# Working through an antibody interface with ribosomal protein bL25

The starting design is an antibody Fv that sits across several strands and neighbouring loops of its target, a bacterial L25 domain-containing protein of the large ribosomal subunit (bL25). All structures and binding changes here are computed predictions, not laboratory observations.

Target sequence: MAIELVAEPRAELGKEQAKKLRADNRLPGNVYGPGLPESRAISFNLHETEKTIKDHGRDAEYELVLEGQKYPVRIQDIELEPIYKDFLHIDLLVKGNG

Starting design: VH: QVQLVQSGAEVKKPGSSVKVSCKASGGSISKGPISWVRQAPGQGLEWMGWIYASDGDTNYAQKFQGRVIITADESSNTAYMELNSLKSEDTAVYYCAKDSPGYYFKEVYVTTIALAIWGQGTMVTVSS VL: DIVLTQTPLSLPVSLGDQASISCRSSQSLLAGNGKNRLHWYLQKPGQSPKLLIYKATNRFSGVPDRFSGSGSGTDFTLKISRVEAEDLGVYFCSQTDPGGRSTFGAGTKLELK

Computed backbone of the complex, before any changes:
């Protein structure tokens, strides 16, 4: 059973915008792979997403929900705050044969 | 903790195939991808591809597309790399490797993009 | 494919020296999140490679703090503040693209004078 990660597209990029997103309980991320343009900037509910990933682990079966479409994805990288390990950014890769 | 043990050295003739095994212990091959990297004598490292054992998804370097087949058997905790139509230029040490096993505290793996755990290597010699 | 160019290819040192190894990428490795997927490995004679630095600046577990990585975009550096005998070998940089595909530099041999 796939675990859903619900995202919204984001237009604002860069370090300052990422800080604002996190202050507003949004986790910035990117997704790449089949069926998408180049790397696409997205965001998630920060606390819900952090809890979901901590509960199920990196290698669980995830499905990205974005603009009414569903993509089978892998977590490729998670950027953590160095001291407290809060999530700062997440990279997803759409599965090729999945 | 996770260890990767590879099959023994092989001597092959041109035109034949080789299949190298990579058995994991202390961890599951289903946690992140298994990558294969080779090194010709006196030369640098060359990435060949990876597999995610859980669903069989693979990604191959363009140079090896069509000649390399990477597979995995979750029940034996073993990955395999098969290279076909061998040439003398394929003489190399072949390594399997895995990403970091994740952070022990909180159990959150942070990356699959760096190779922290390497097998001992398998020498494959291709000569007539 | 992204080409990584290491300089120098051979770096003779005395024990206790500072060493500096460069890796230059044919394309920017700077991701949209401000991080670079550039890694450093050491291969000692007769051994498998070992991860030293991941994502340009992060020391892997158990790696001494005399190793440091820096750089961004296309230019990256590995520094060893005080070379010890156990540091001798070949250093490789590596990158991982957004699709999970990797390439390696040609290597820099750190050897005694």
């Amino acid at each position: 059973m796939a675990i859903e990660l619900v995202a919204e597209p984001r237009a604002e990029l860069g370090k300052e915008q990422a800080k604002k997103l996190r202050a507003d309980n949004r986790l910035p991320g990117n997704v790449y792979g089949p069926g998408l343009p180049e790397s696409r900037a997205i965001s998630f509910n920060l606390h819900e997403t952090e809890k979901t990933i901590k509960d199920h682990g990196r290698d669980a079966e995830y499905e990205l929900v974005l603009e009414g479409q569903k993509y089978p994805v892998r977590i490729q990288d998670i950027e953590l705050e160095p001291i407290y390990k809060d999530f700062l950014h997440i990279d997803l890769l759409v599965k090729g044969n999945g | 903790q996770v260890q990767l043990v590879q099959s023994g050295a092989e001597v092959k003739k041109p035109g034949s195939s080789v299949k190298v095994s990579c058995k994991a212990s202390g961890g599951s091959i289903s946690k992140g991808p298994i990558s294969w990297v080779r090194q010709a004598p006196g030369q640098g490292l060359e990435w060949m591809g990876w597999i995610y054992a859980s669903d069989g998804d693979t990604n191959y370097a363009q140079k090896f597309q069509g000649r390399v087949i990477i597979t995995a058997d979750e029940s034996s905790n073993t990955a395999y790399m098969e290279l076909n139509s061998l040439k003398s230029e394929d003489t190399a040490v072949y390594y399997c490797a895995k990403d970091s096993p994740g952070y022990y505290f909180k159990e959150v793996y942070v990356t699959t993009i760096a190779l922290a755990i390497w097998g001992q290597g398998t020498m494959v010699t291709v000569s007539s | 494919d992204i080409v990584l160019t290491q300089t120098p290819l051979s770096l003779p040192v005395s024990l206790g020296d500072q060493a500096s190894i460069s890796c230059r990428s044919s394309q920017s490795l700077l991701a949209g999140n401000g991080k670079n997927r550039l890694h450093w490995y050491l291969q000692k004679p007769g051994q498998s490679p070992k991860l030293l630095i991941y994502k340009a600046t992060n020391r892997f577990s158990g790696v001494p703090d005399r190793f440091s990585g820096s750089g961004s975009g296309t230019d990256f550096t590995l520094k060893i503040s005080r070379v010890e005998a156990e540091d001798l070998g070949v250093y490789f940089c590596s990158q991982t693209d957004p699709g999970g595909r990797s390439t390696f530099g040609a290597g820099t041999k750190l050897e005694l004078k």

H: and L: mark the binder's heavy and light chains, and unprefixed residues are the target's. Numbering is sequential along each chain and follows no antibody scheme.

In CDR-H2, H:Asp55 forms salt bridges with Arg74 and Lys95, H:Asp57 also pairs with Arg74, and H:Tyr52 lies against that arginine. CDR-H3 rests H:Val108 on Lys54 and Phe87, H:Tyr109 on Arg58 and H:Ile113 on Gln76. The light chain faces acidic strands, pairing L:Lys35 with Glu79, L:Arg37 with Asp91 and L:Lys55 with Asp77.

Each mutant is built from and compared with the template, meaning the best design so far.

## Mutant 1

The complex bearing H:tyrosine 103 to leucine is predicted to be tighter than the starting one. Neither residue holds a steady target contact from this CDR-H3 position. However, neighbouring H:Tyr104 now hydrogen-bonds to Lys54 and leans on it and Leu80, while H:Val108 leaves Phe87. The smaller side chain may help indirectly, by letting the loop settle differently. This becomes the template.

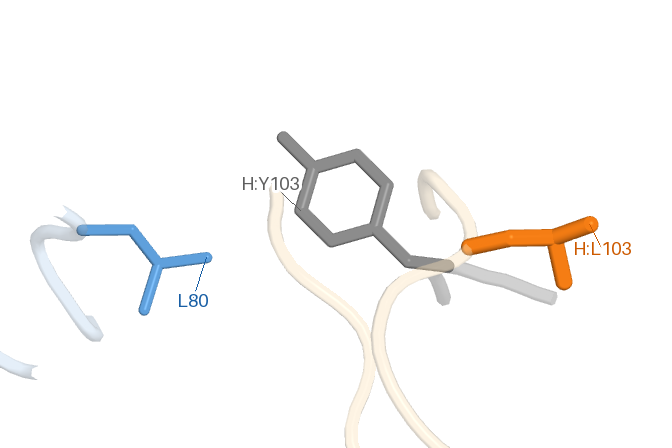
H:tyrosine 103 to leucine near Leu80, with the old side chain gray, the new one orange and the target residue blue. Here and below, any dashes link polar atoms that lie close in one sampled model; only those that persist from model to model count as bonds in the text.

## Mutant 2

For L:asparagine 33 to serine, the computed effect on binding is favorable. In the template, this CDR-L1 asparagine touches His89 and hydrogen-bonds to Glu79; serine keeps only His89. Elsewhere, L:Arg37 gains a hydrogen bond to Gln76 and H:Thr111 meets Arg58, though H:Tyr104 loses its new contacts. Giving up a hydrogen bond may be worthwhile when the surrounding residues fit better. The serine is carried forward.

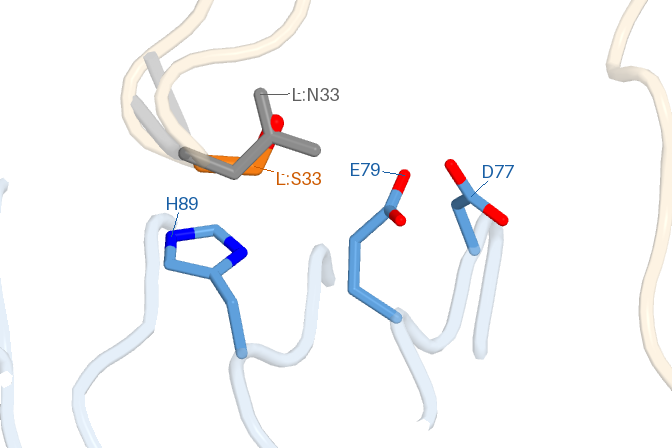
L:asparagine 33 to serine, with target Asp77, Glu79 and His89.

## Mutant 3

L:proline 98 to isoleucine is expected to make the binder inferior to the template. In CDR-L3, isoleucine keeps proline's contact with Tyr32 and its backbone hydrogen bond to Gln76, and also reaches Asp91. But hydrogen bonds from L:Arg37 to Gln76 and H:Asp57 to the Gly96 backbone disappear. A greasy contact with a carboxylate is probably poor compensation, and proline stays.

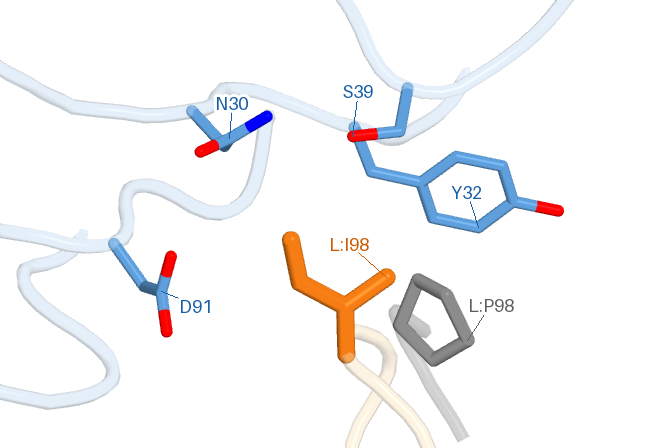
L:proline 98 to isoleucine, with target Asn30, Tyr32, Ser39 and Asp91.

## Mutant 4

Combining H:aspartate 55 to glutamate with L:arginine 37 to glycine appears very detrimental to predicted binding. The mutant cannot be placed reliably on the target, so its contacts are unknown. Glutamate lengthens the acid that paired with Arg74 and Lys95, while glycine removes the side chain that held Gln76 and Asp91. The latter is chemically more drastic, but this pair cannot separate their effects. Neither is kept.

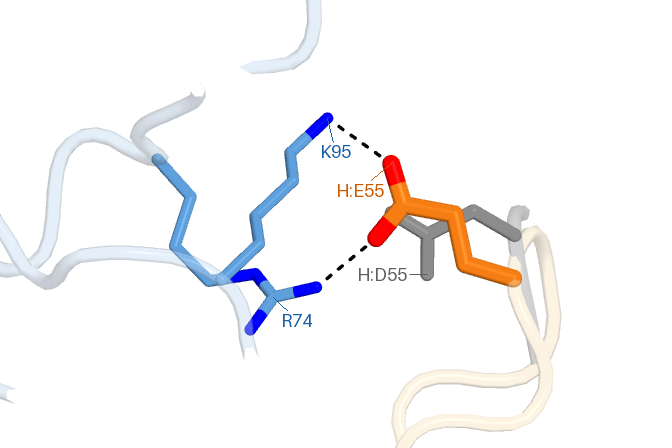
H:aspartate 55 to glutamate, with target Arg74 and Lys95.

## Mutant 5

With H:glutamate 107 to aspartate and H:isoleucine 113 to phenylalanine, modelled affinity falls far below the template's. Of these CDR-H3 residues, H:Glu107 has no lasting target contact in the template, and H:Ile113 sits against Asp77. No trustworthy pose emerges for the mutant. The ring might crowd the target strand, or the shorter acid might disturb the loop. Both are dropped.

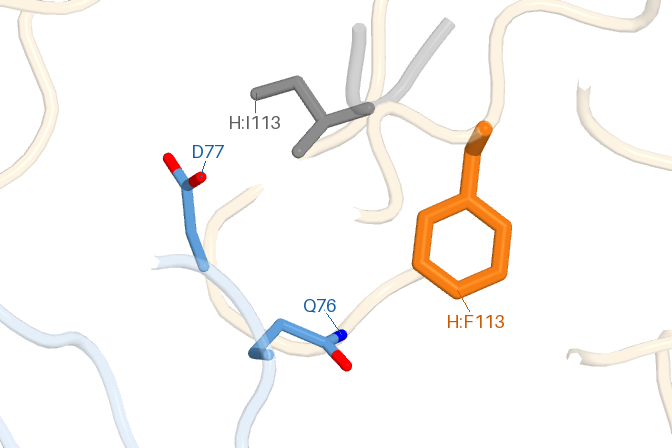
H:isoleucine 113 to phenylalanine, with target Gln76 and Asp77.

## Mutant 6

The complex bearing H:isoleucine 113 to tyrosine is predicted to be much looser than the template's. Tyrosine leaves Asp77 to lie against Gln76 and hydrogen-bond to it, while L:Arg37 and the L:Pro98 backbone both lose their bonds to that glutamine. A bulky ring here seems to displace the light chain's interactions, which could also apply to the earlier phenylalanine. Isoleucine stays.

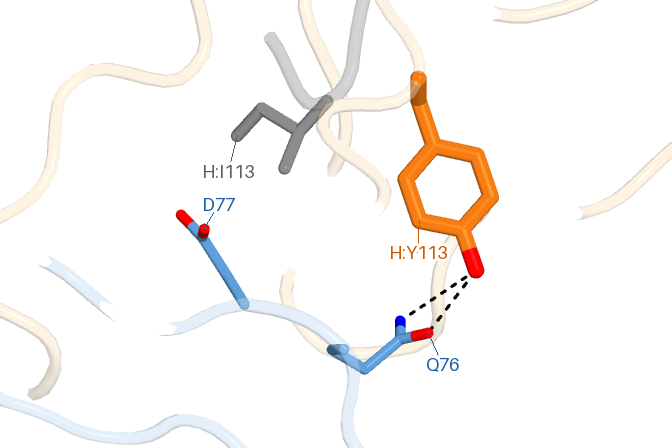
H:isoleucine 113 to tyrosine, with target Gln76 and Asp77.

## Mutant 7

For H:tyrosine 52 to glycine together with L:serine 33 to aspartate, the predicted effect is strongly unfavorable. The binder's placement becomes uncertain. Glycine removes the ring that lay on Arg74, and aspartate brings negative charge to the His89 contact, close to acidic Glu79. Either could plausibly hurt, and the template is unchanged.

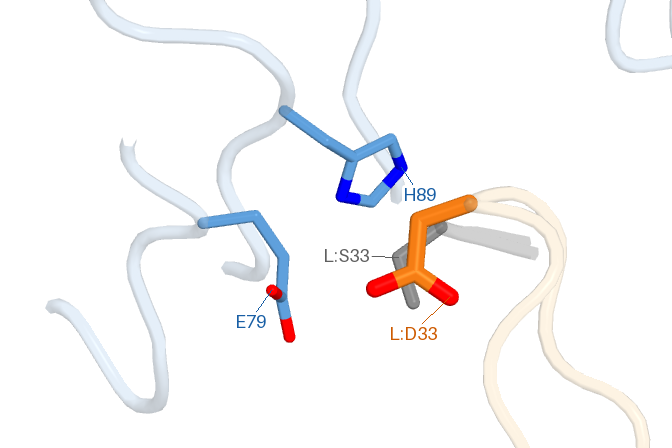
L:serine 33 to aspartate, laid onto the earlier design's pose, with target Glu79 and His89.

## Mutant 8

H:glycine 32 to asparagine is expected to leave the binder about level with the template. This CDR-H1 glycine only grazes Asp59, and asparagine finds no steady partner. The H:Thr111 contact with Arg58 goes at little apparent cost. The added side chain seems tolerated but idle, so glycine stays.

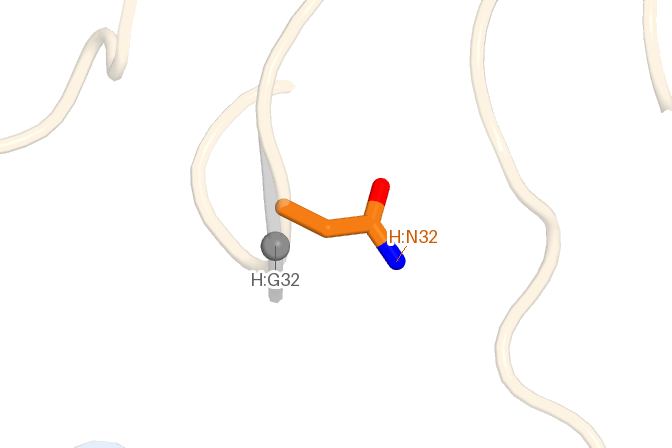
H:glycine 32 to asparagine, with no target residue near enough to draw.

## Mutant 9

L:arginine 37 to threonine appears highly detrimental to modelled binding. The Asp91 salt bridge and Gln76 hydrogen bond vanish, and the binder shifts. L:Lys35 picks up Asp77 and Asp91, and H:Thr112 replaces H:Thr111 against Arg58, but H:Ile113 loses Asp77 and L:Pro98 loses Gln76. Short, neutral threonine presumably cannot anchor CDR-L1 on these acidic strands, and the substitute salt bridges do not make up for it. Arginine stays.

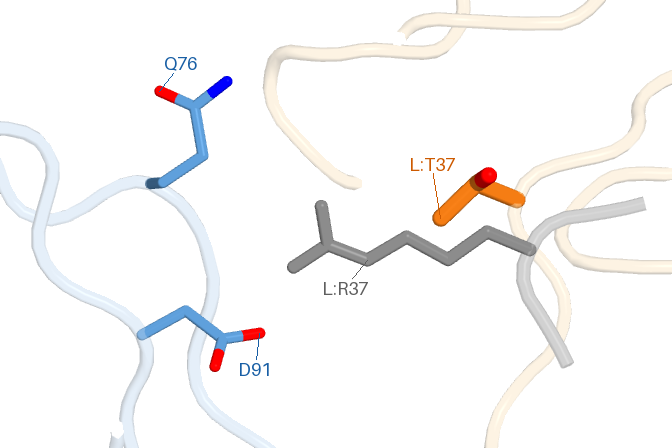
L:arginine 37 to threonine, with target Gln76 and Asp91.

## Mutant 10

With L:proline 98 to leucine, predicted affinity decreases relative to the template. Leucine still touches Tyr32, but the backbone bond to Gln76 goes. Although H:Tyr52 gains a hydrogen bond to Gln76, L:Arg37 loses its own, and H:Thr111 leaves Arg58. Both leucine and isoleucine cost that L:Arg37 bond, suggesting that compact, rigid proline helps organize this area. It is retained.

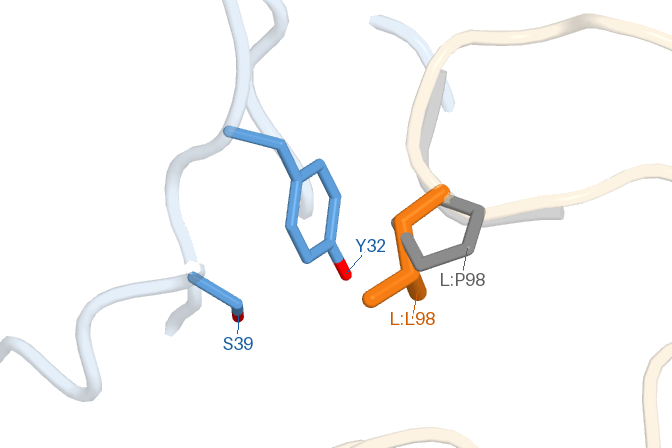
L:proline 98 to leucine, with target Tyr32 and Ser39.

## Mutant 11

The complex bearing H:lysine 31 to asparagine is predicted to be about as tight as the template's. A glancing CDR-H1 contact with Asp59 becomes a backbone hydrogen bond, while H:Asp57 loses its bond to the Gly96 backbone. Gain and loss may simply cancel, and the replacement is not kept.

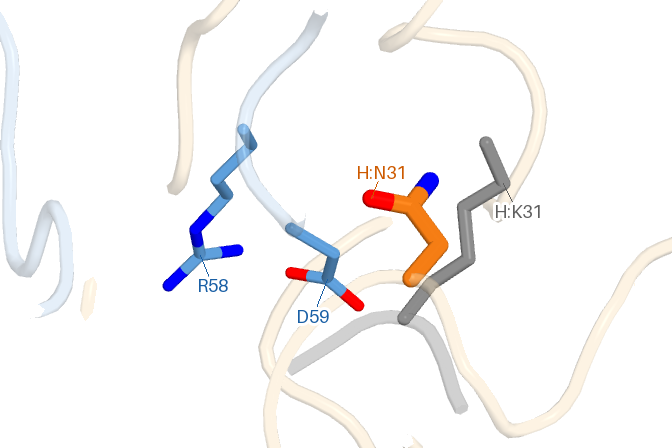
H:lysine 31 to asparagine, with target Arg58 and Asp59.

## Mutant 12

For H:glycine 102 to valine with H:lysine 106 to phenylalanine, the computed effect is favorable. Neither CDR-H3 position steadily touches the target, before or after. Instead, H:Leu103 meets Lys85, H:Val108 reaches Ile78 and H:Asp57 bonds to the Asn97 backbone, while H:Thr111 loses Arg58 and L:Pro98 loses its Gln76 bond. The pair may reshape the loop to present its hydrophobic residues better, though neither can be credited alone. Both enter the template.

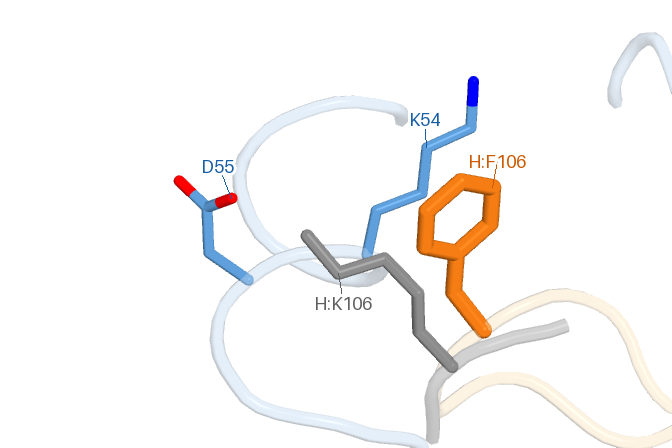
H:lysine 106 to phenylalanine, with target Lys54 and Asp55.

## Mutant 13

H:tyrosine 109 to arginine plus H:threonine 111 to aspartate is expected to make the binder far inferior to the template. There, H:Tyr109 lies across Arg58 and Asp59, hydrogen-bonding to Asp59 and, through its backbone, to Arg58. H:Thr111 only brushes Arg58 and Asp77. The mutant has no dependable pose, but each new charge could meet a like charge on the target. Neither is kept.

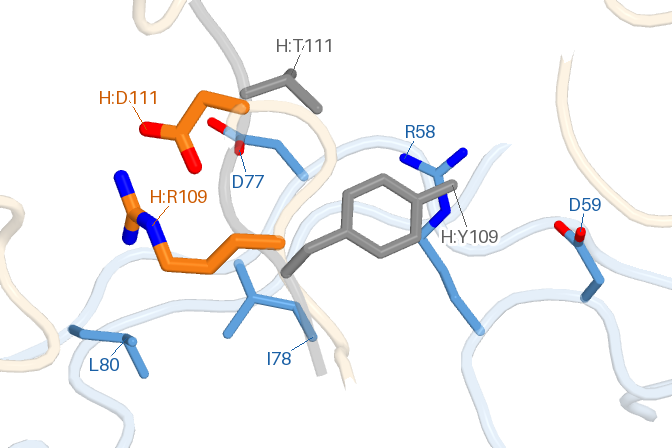
H:tyrosine 109 to arginine and H:threonine 111 to aspartate, with target Arg58, Asp59, Asp77, Ile78 and Leu80.

## Mutant 14

Pairing L:glycine 32 to arginine with L:lysine 55 to arginine appears severely detrimental to predicted binding. In the template, L:Gly32 skims Arg10, Asn30 and His89, while L:Lys55 of CDR-L2 bridges Asp77 and Glu79. With the mutant's position unresolved, contacts cannot explain the result. Repulsion from Arg10 is possible, as is a poor fit of the larger cation between the acids. The template stands.

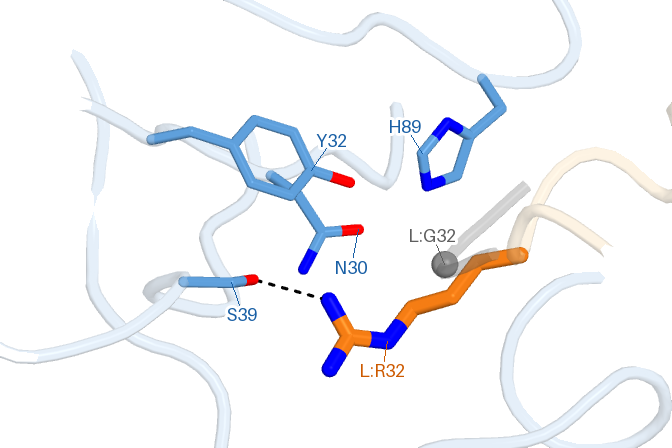
L:glycine 32 to arginine, with target Asn30, Tyr32, Ser39 and His89.

## Mutant 15

With H:leucine 103 to glutamate and H:glutamate 107 to leucine, modelled affinity roughly matches the template's. H:Glu103 adds a salt bridge to the existing Lys85 contact. H:Leu107 keeps the main-chain bond with Arg58 and settles against His56 and Gly57. H:Ile113 and L:Pro98 regain Gln76, but H:Val108 loses Ile78 and L:Arg37 loses the salt bridge it makes to Asp77 in this template. The trade looks even and is not carried forward.

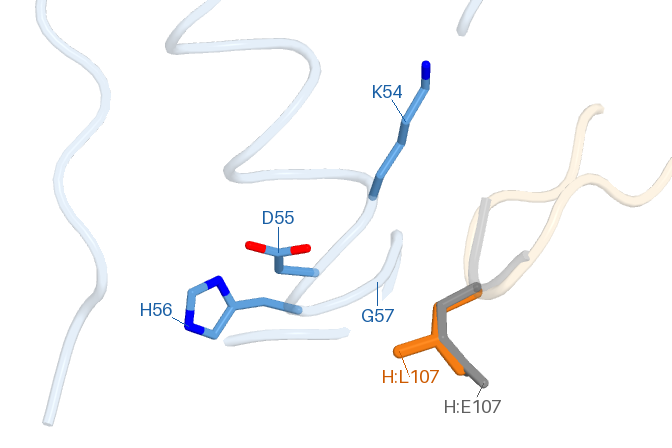
H:glutamate 107 to leucine, with target Lys54, Asp55, His56 and Gly57.

## Mutant 16

The complex bearing H:tyrosine 109 to arginine alone is predicted to be far looser than the template's. Again no reliable pose is found, so this replacement is damaging even without H:Asp111. The likely reason is that it removes the ring covering Arg58 and Asp59 and puts a positive charge beside Arg58. Tyrosine stays.

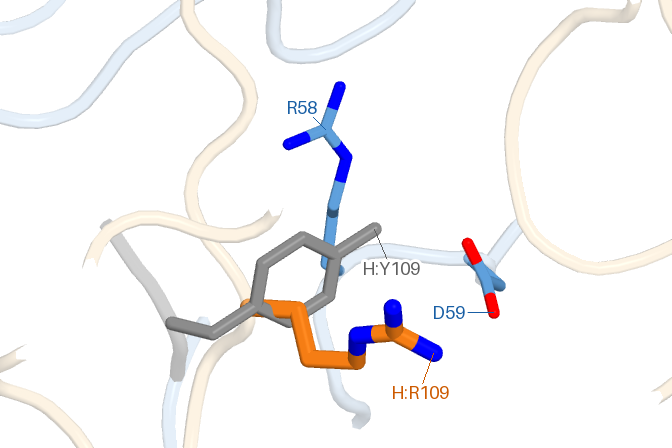
H:tyrosine 109 to arginine, with target Arg58 and Asp59.

## Mutant 17

For L:arginine 37 to histidine, the computed effect is strongly unfavorable. The template's arginine bridges Asp77 and Asp91, whereas the mutant finds no convincing position on the target. Histidine is shorter and mostly uncharged at neutral pH, so like threonine and glycine it probably lacks the necessary reach and charge. Arginine is retained.

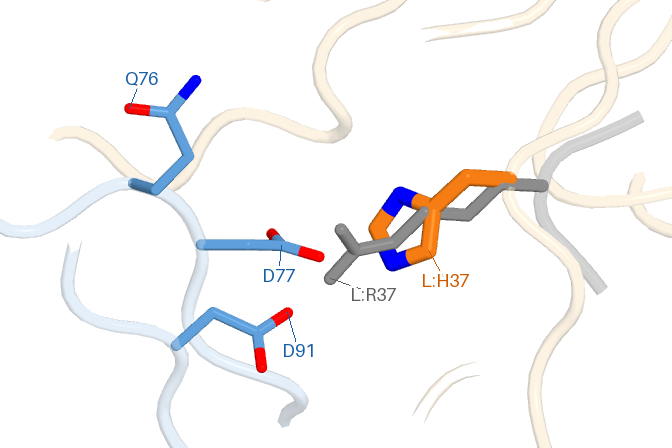
L:arginine 37 to histidine, with target Gln76, Asp77 and Asp91.

## Mutant 18

H:aspartate 57 to glutamate with L:glycine 32 to glutamate is expected to leave the binder on par with the template. H:Glu57 keeps the Arg74 salt bridge and Gly96 backbone bond, loses Asn97 and touches Lys95. L:Glu32 pairs with Arg10, contacts Leu13 and bonds to the Gly14 backbone. H:Ile113 and L:Pro98 regain Gln76, but H:Trp50 leaves Leu93, L:Arg37 loses Asp77 and L:Lys55 loses Glu79. Gains at the edge seem offset by losses on the strands, so neither replacement is kept.

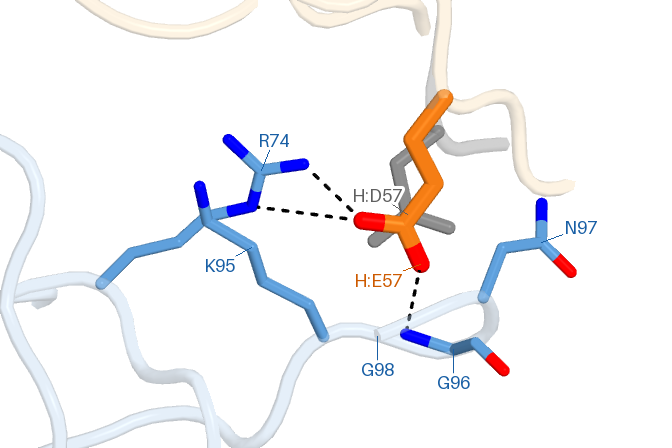
H:aspartate 57 to glutamate, with target Arg74, Lys95, Gly96, Asn97 and Gly98.

## The resulting design and what the target wants

The best design overall is mutant 12, carrying H:glycine 102 to valine, H:tyrosine 103 to leucine, H:lysine 106 to phenylalanine and L:asparagine 33 to serine. It is predicted to bind far better than the start, with a confidently modelled interface.

Final design: VH: QVQLVQSGAEVKKPGSSVKVSCKASGGSISKGPISWVRQAPGQGLEWMGWIYASDGDTNYAQKFQGRVIITADESSNTAYMELNSLKSEDTAVYYCAKDSPVLYFFEVYVTTIALAIWGQGTMVTVSS VL: DIVLTQTPLSLPVSLGDQASISCRSSQSLLAGSGKNRLHWYLQKPGQSPKLLIYKATNRFSGVPDRFSGSGSGTDFTLKISRVEAEDLGVYFCSQTDPGGRSTFGAGTKLELK

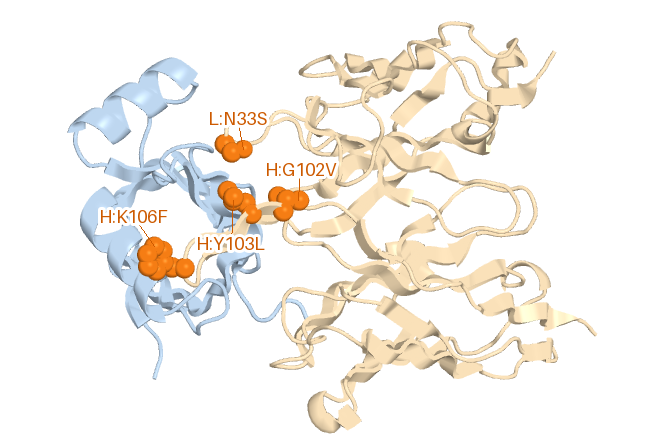
The whole final complex, with the target pale blue, the binder pale orange and side chains that differ from the start as orange spheres.

The predictions favor a binder that matches the target's charged patches. The acidic strands (Asp77, Glu79 and Asp91) call for long cations, most clearly L:Arg37, supported by L:Lys55. The basic patch at Arg74 and Lys95 is met by the acids H:Asp55 and H:Asp57 and the ring of H:Tyr52. Those three and L:Lys55 are changed only in double mutants, so their individual importance is less certain.

In CDR-H3, the predictions favor aromatic H:Tyr109 over Arg58 and Asp59, aliphatic H:Ile113 beside Asp77, and a hydrophobic face, with H:Val108 against Ile53, Ile78 and Phe87 and H:Val110 on Leu80. Compact residues suit the light chain's contacts with His89 and Tyr32, namely L:Ser33 and L:Pro98.

They argue against a short or neutral residue at L:37, arginine at H:109, a bulky ring at H:113, and leucine or isoleucine at L:98. An extra contact is no guarantee of better predicted binding. The gains here seem to come indirectly, from loop replacements that leave the anchoring residues intact and let their neighbours fit better.